The target is adenylyl-sulfate kinase from Candidatus Dojkabacteria.

Target sequence: MKISKPFCLWFTGLPSSGKTTTALALKDKFTESGINIVHLDGDVVRKGLNSDLGLSKEDREENNRRVIHVSEIVVGSGIPVISSFISPYKSTRDFAKLTIPNYIEVFVNTPLKECERRDVKGLYAKARAGEIKGLTGYDDPYEEPLAADIILDTVDHDLEENMIQIISFLRQQNFIN

Starting binder sequence: SEEERRQKFIERLKVLKQMFKELGMEEFVNAAEKVLERLENGDYLSKYFPLEVIEALIDIFKDKAEQALKAQ

Predicted starting complex, target first:
């Protein structure tokens, strides 16, 4: 597997939707194929790029803007990017689409009730207990993408099936051979 | 100061660019050069490309160079 043209896979979805798990599995597959890929993950980015930012809406918007410009440079240089942020606002994703070359939106379409049941990081339990506020999709909005390039079903499809769907899209669109 | 940060970033990018050349990582050579061009042209002062974005790109480049050295 080789890169034919660079791309940005911009994952979006609710907390505990499976977007990070899918992004990491995909990153590992590219790395095994000898592809130098850049993965921008929320935890890593908050420690460096956005360490000066808080959790307000304005700070979340600035965080996303910084990630978008990092992605613009990296993809524009021939290096593929995987982005696994929640990115809850359509306006932010629209700006990403306009700014990042070869932007591919991946909607991890896991219903809220299933995300709550999975609760991988315990965030929904903490929100119910009042220990955290502003959890996307719980007490803050999540604006579902209207026209994502790839829509993943994590309820009826397993991780391998969802990875195959992404890889098949990339081949059909001539991003990889 | 911002000018001191700018000069420090230019120096680090030149080192990273040379490391990528020696490692044969052409796409990362191109990426480092694009960031250098933005710093030299003053584009880092815009709201779209602040020095914090430049610093993050340098950190990404450093991490990739370190990974490549460990793989040798």
């Amino acid at each position: 597997m080789k890169i034919s043209k660079p791309f940005c896979l911009w994952f979006t979805g609710l907390p505990s939707s499976g977007k990070t798990t899918t992004a990491l599995a995909l990153k590992d597959k590219f790395t095994e194929s000898g592809i130098n890929i850049v993965h921008l993950d929320g935890d890593v980015v908050r420690k460096g790029l956005n360490s000066d930012l808080g959790l307000s809406k304005e700070d979340r918007e600035e965080n996303n803007r910084r990630v978008i410009h990092v992605s613009e440079i990296v993809v524009g240089s021939g290096i593929p990017v995987i982005s696994s942020f929640i990115s809850p606002y359509k306006s932010t994703r629209d700006f990403a689409k306009l700014t990042i070359p070869n932007y591919i939106e991946v909607f991890v379409n896991t219903p809220l009730k299933e995300c709550e049941r999975r609760d991988v990081k315990g965030l929904y339990a903490k929100a119910r207990a009042g220990e955290i506020k502003g959890l996307t999709g719980y007490d803050d909005p999540y604006e579902e993408p209207l026209a994502a390039d790839i829509i993943l079903d994590t309820v009826d499809h397993d991780l391998e099936e969802n990875m195959i769907q992404i890889i098949s899209f990339l081949r059909q669109q001539n991003f990889i051979n | 100061s911002e000018e001191e940060r700018r000069q420090k970033f230019i120096e680090r990018l030149k080192v990273l660019k040379q490391m990528f050349k020696e490692l044969g990582m052409e796409e990362f050579v191109n990426a480092a050069e694009k960031v250098l061009e933005r710093l030299e042209n003053g584009d880092y002062l815009s709201k779209y490309f602040p020095l914090e974005v430049i610093e993050a790109l340098i950190d990404i480049f450093k991490d990739k160079a370190e990974q490549a050295l460990k793989a040798q």

All structures and effects on binding described here are computed, based on a structure prediction model's assessment of the interface, and none is measured.

## Candidate 1: F49→D

The binder's loop residue F49 rests against target H69 and I73. With aspartate there, the design is predicted to bind far worse and has no reliable pose. A short, charged side chain is probably a poor cover for this largely nonpolar helix surface.

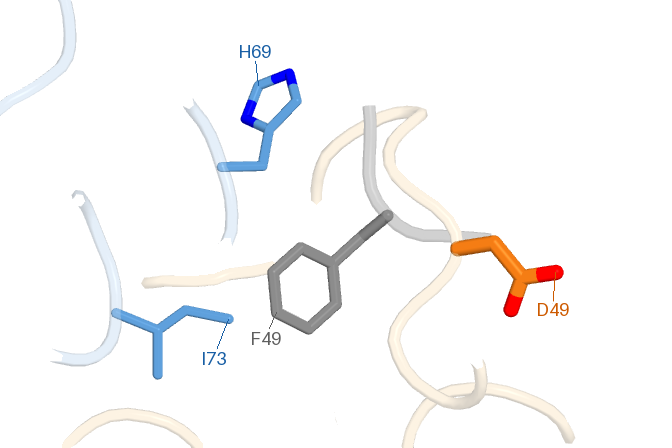
F49→D beside target H69 and I73, with the old side chain gray, the new one orange and target residues blue. Each close-up shows one of several predicted models, with close polar atoms joined by dashes; the text goes by what most predictions agree on, which may be fewer bonds.

## Candidate 2: R38→F + E52→D

Binder R38, in helix 2, forms a salt bridge with target E72 and touches I73. Binder E52, in helix 3, lies against target R66, near the like-charged D52. The predicted effect is strongly negative, and the pose becomes uncertain. Losing the salt bridge may matter, but the two mutations cannot be separated.

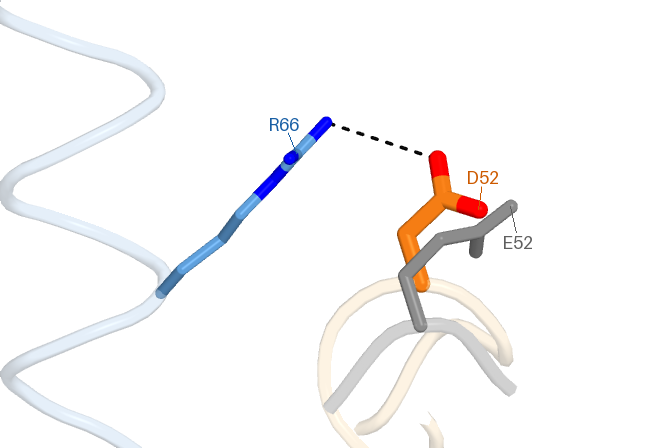
E52→D with target R66.

## Candidate 3: I60→L

In binder helix 3, I60 contacts V38 on a target strand. Leucine is predicted to diminish binding. It still reaches V38, so the contacts offer no explanation, though isoleucine's branching near the backbone may fit better.

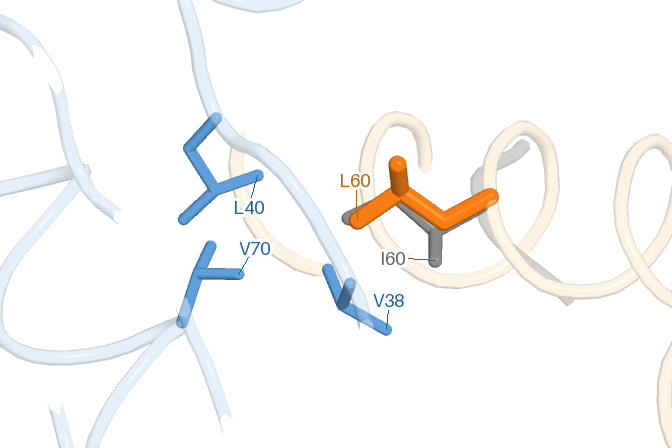
I60→L with target V38, L40 and V70.

## Candidate 4: E27→Y + K47→A

Binder E27, in helix 2, sits against target G78 and I79, while the binder's loop residue K47 grazes target R65. This candidate is predicted to bind worse. No dependable pose emerges, leaving the cause unclear.

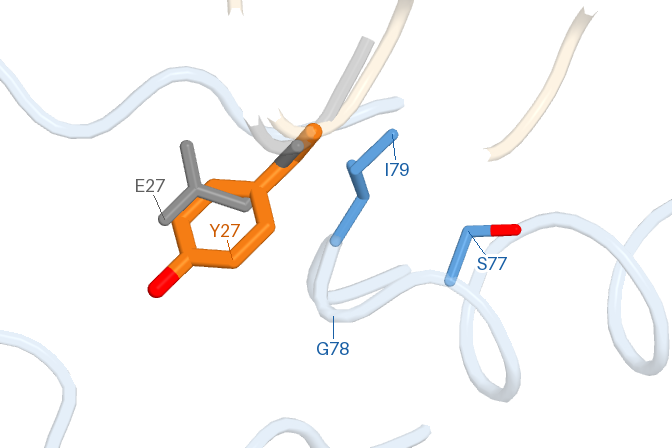
E27→Y with target S77, G78 and I79.

## Candidate 5: Y48→S + Q67→E

The binder's loop residue Y48 touches target H69 and F95 and hydrogen-bonds to H69 through its backbone. Binder Q67, in helix 3, has no lasting target contact. The predicted effect is positive, and this becomes the parent sequence.

S48 keeps only the packing against H69, and E67 finds no steady partner. Elsewhere, binder F28 gains target V38 and binder V53 gains target V70. A smaller loop residue may let the helices settle closer, though neither mutation is tested alone.

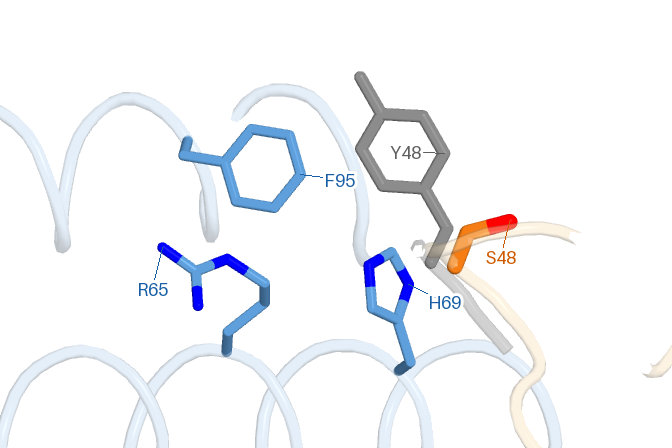
Y48→S with target R65, H69 and F95.

## Candidate 6: Q7→R + A31→L

Binder Q7, in helix 1, makes no steady target contact, and A31, in helix 2, only brushes target S77 and I79. The pair is predicted to diminish binding sharply. R7 stays out of contact, while L31 meets target I73, S77 and I79, and binder R38 loses I73. Leucine may be wedging helix 2 away.

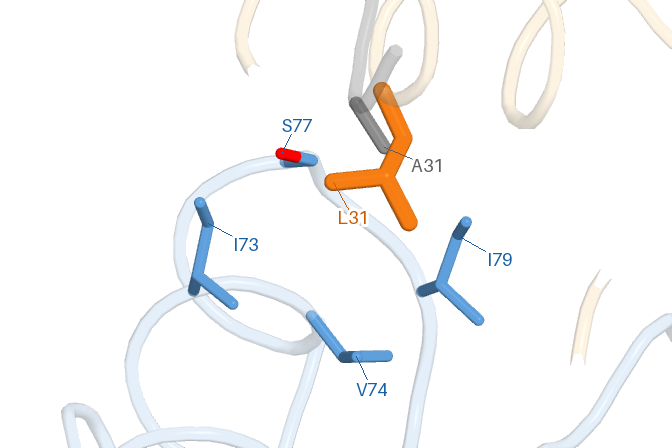
A31→L with target I73, V74, S77 and I79.

## Candidate 7: K47→P + A56→M

Binder K47 now lies against target R65, pairing positive charges, and A56, in helix 3, touches target L49. The candidate is predicted to bind better and takes over as the parent sequence.

P47 removes the charge conflict and hydrogen-bonds to R65 through its backbone. M56 extends across target L49, R66, V67 and V70. Binder D59 also gains L49, while binder R38 loses target I73. Both relieved repulsion and fuller nonpolar packing plausibly contribute.

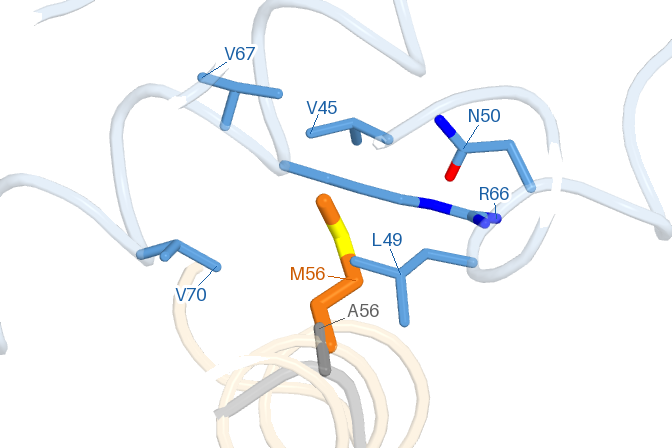
A56→M with target L49, R66, V67 and V70.

## Candidate 8: E27→N

Here binder E27 contacts target I79. Predicted binding is essentially unchanged with asparagine, so the parent sequence stays. N27 keeps I79 and adds a hydrogen bond to the target's G78 backbone, which may merely replace a bond to water.

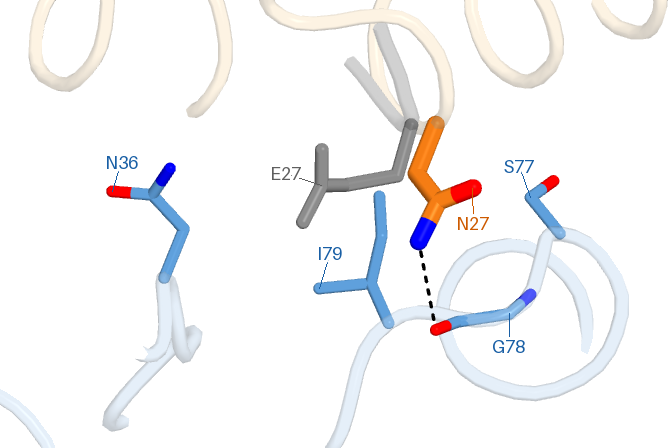
E27→N with target N36, S77, G78 and I79.

## Candidate 9: P47→F + V53→S

Binder P47 makes its backbone hydrogen bond to target R65, and V53, in helix 3, nestles against target R66, H69 and V70. The predicted effect is negative.

F47 has no stable contact, and S53 trades valine's packing for a hydrogen bond to the R66 backbone. Binder S48 loses target H69 as binder F49 picks it up. Small gains at binder E27 and R38 apparently fail to offset these losses.

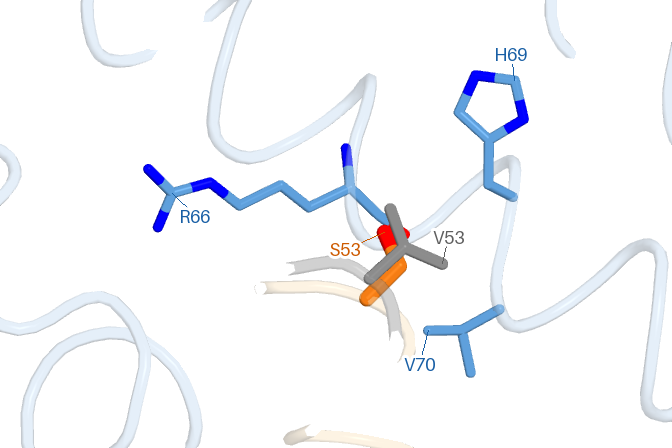
V53→S with target R66, H69 and V70.

## Candidate 10: F49→L + M56→K

Binder F49 touches target I73, and M56 spans target L49, R66, V67 and V70. Together the mutations are predicted to bind much worse. L49 of the binder retains I73, but K56 holds only the target's L49, through packing and a backbone hydrogen bond. A positive charge probably suits the valines and R66 poorly, although the leucine may share the cost.

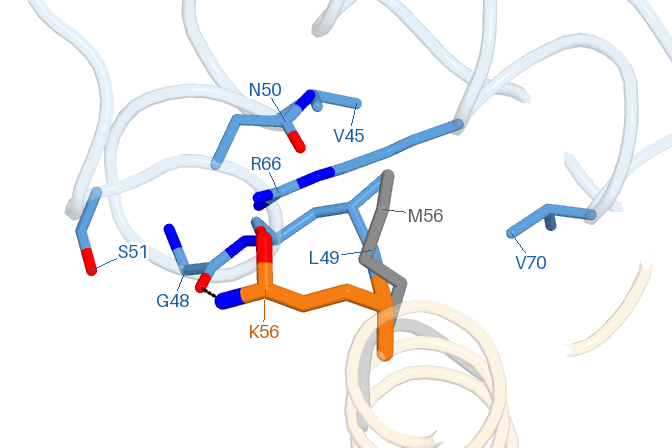
M56→K with target L49, R66 and V70.

## Candidate 11: E52→W

Binder E52 leans on target R66. Tryptophan is predicted to diminish binding greatly. It leaves R66 and only skims target L49, and binder V53 loses target H69. The large ring probably cannot fit beside R66 and disturbs the neighboring packing.

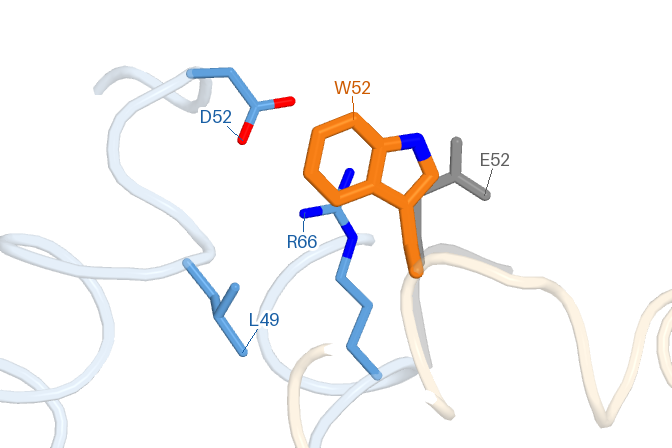
E52→W with target L49, D52 and R66.

## Candidate 12: F28→W + A31→T

In binder helix 2, F28 lies across target N36, V38 and I79, and A31 lightly meets target S77 and I79. The predicted effect is strongly negative.

W28 keeps those contacts and hydrogen-bonds to N36, T31 presses on S77, and binder S48 gains a backbone hydrogen bond to target H69. However, binder I60 loses target L40. The added bulk may lift the binder off the target strands.

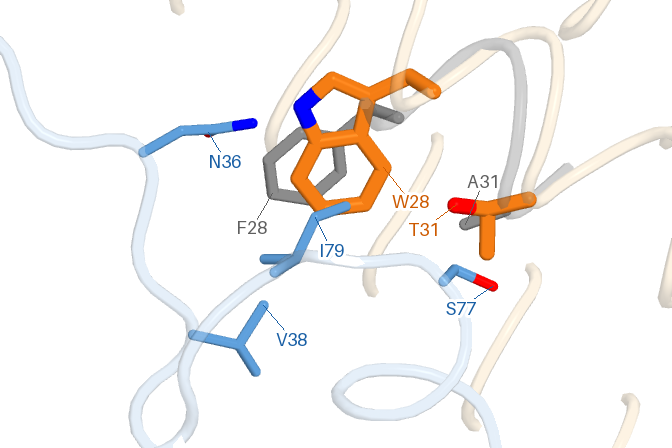
F28→W + A31→T with target N36, V38, S77 and I79.

## Candidate 13: K64→M

Binder K64, in helix 3, hydrogen-bonds to the backbone of target I37. Methionine is predicted to boost binding, giving a new parent sequence. M64 packs against target V38, while binder M56 and D59 lose target L49. Covering the valine with an uncharged side chain seems worth more than the lysine's hydrogen bond.

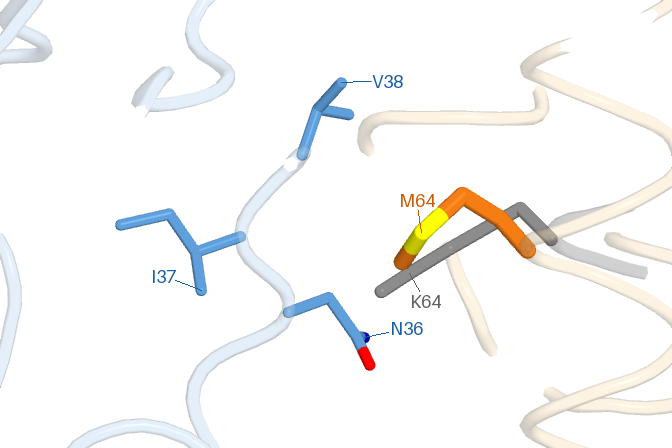
K64→M with target N36, I37 and V38.

## Candidate 14: F9→L + A31→L

Binder F9, in helix 1, has no persistent target contact, and A31 just reaches target S77 and I79. This candidate is predicted to bind far worse. Binder L9 remains out of contact, L31 meets target V74, S77 and I79, and binder V53 regains target V70. Crowding at position 31 is again plausible, though F9→L could also disturb the binder's fold.

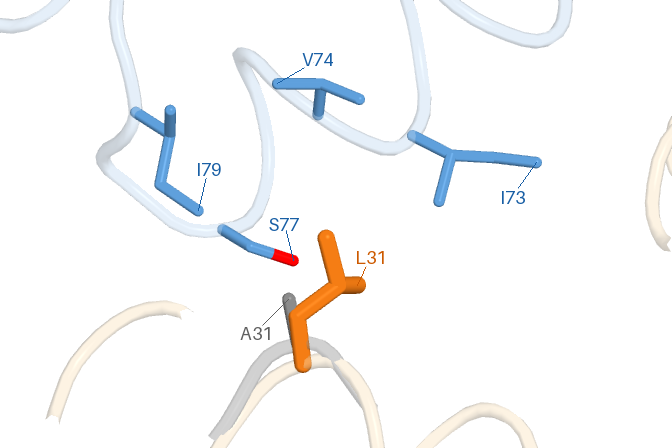
A31→L with target I73, V74, S77 and I79.

## Candidate 15: E52→G + I60→V

Binder E52 sits against target R66 near D52, and I60 covers target V38 and L40. The predicted effect is neutral, and the parent sequence is kept. G52 scarcely reaches R66, V60 retains only V38, and binder P47 loses its hydrogen bond to target R65. Removing the charge near D52 may offset these losses.

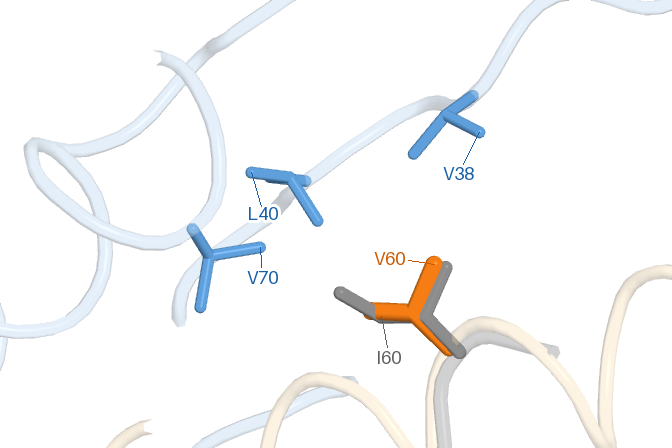
I60→V with target V38, L40 and V70.

## Candidate 16: M56→Q

Binder M56 now contacts target G48, R66, V67 and V70. With glutamine, the design is predicted to bind far worse. Q56 keeps only V70. Since the side chains are similar in length, this single mutation suggests that methionine's nonpolar character is what matters.

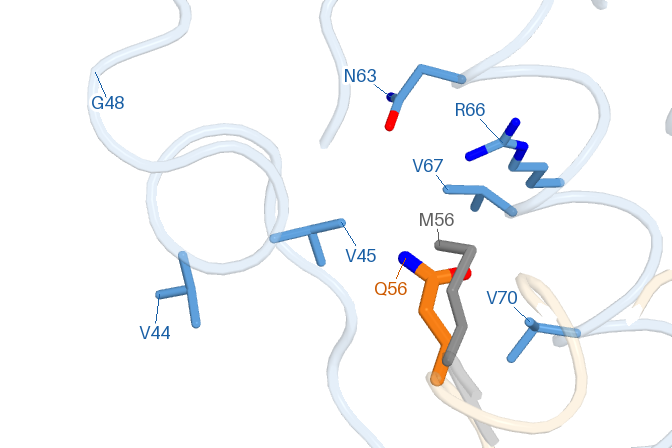
M56→Q with target G48, R66, V67 and V70.

## Candidate 17: E27→K + V53→I

Binder E27 touches target I79, and V53 rests on target R66 and H69. Predicted binding stays about level, so neither mutation is carried forward.

K27 adds target G78, and I53 exchanges H69 for V70. Binder M56 loses target V67 but, along with D59, regains target L49, and binder M64 reaches target I37. The contacts seem to shift without net benefit.

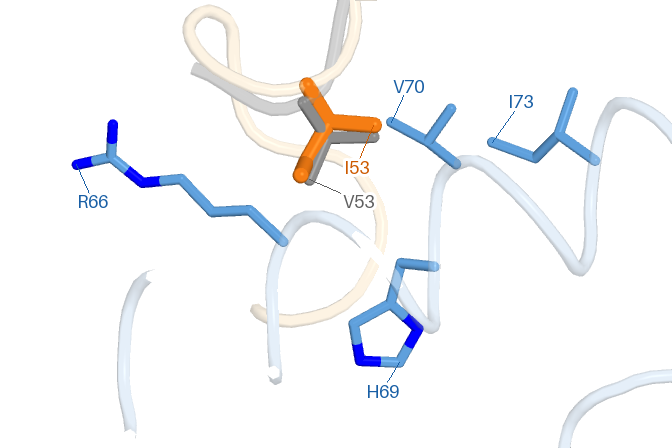
V53→I with target R66, H69, V70 and I73.

## The final design

Candidate 13 is the best overall. It carries K47→P + Y48→S + A56→M + K64→M + Q67→E and is predicted to bind far better than the starting binder, with a confidently modelled interface.

Final binder sequence: SEEERRQKFIERLKVLKQMFKELGMEEFVNAAEKVLERLENGDYLSPSFPLEVIEMLIDIFKDMAEEALKAQ

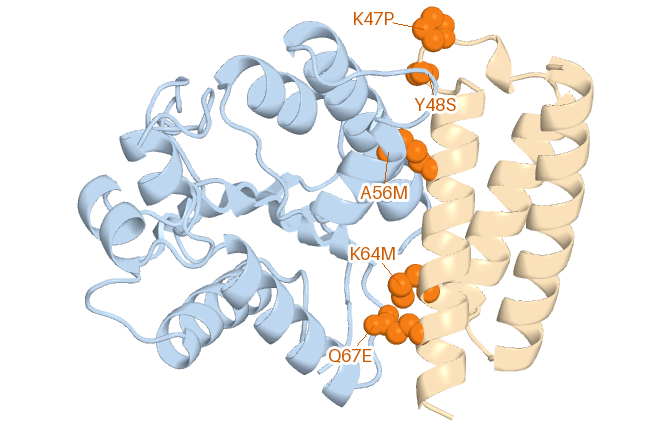
The final complex, with the target pale blue, the binder pale orange and side chains that differ from the start as orange spheres.

## What this target wants

The predictions favor nonpolar coverage of two neighboring surfaces. On the target helix bearing R66, V67, H69, V70 and I73, they favor binder F49, valine or isoleucine at 53, and methionine at 56, alongside the untested L57. Around target V38, L40 and I79, they favor binder F28, isoleucine over leucine at 60, and methionine over lysine at 64.

Proline at binder position 47 and serine at 48 suit the loop facing target R65 and H69, though each arrives with another mutation. At the edge, the final model pairs binder D63 with target K47 and binder E67 with target K27, but neither salt bridge is tested alone. Binder position 27 tolerates asparagine, and lysine alongside V53→I.

The predictions disfavor aspartate at binder position 49, polar or charged side chains at 56, and tryptophan at 52. Alanine is the safest choice at 31, since every candidate enlarging it is predicted to bind far worse, although each includes a second mutation. Extra hydrogen bonds bring no evident predicted gain when they come at the cost of nonpolar packing.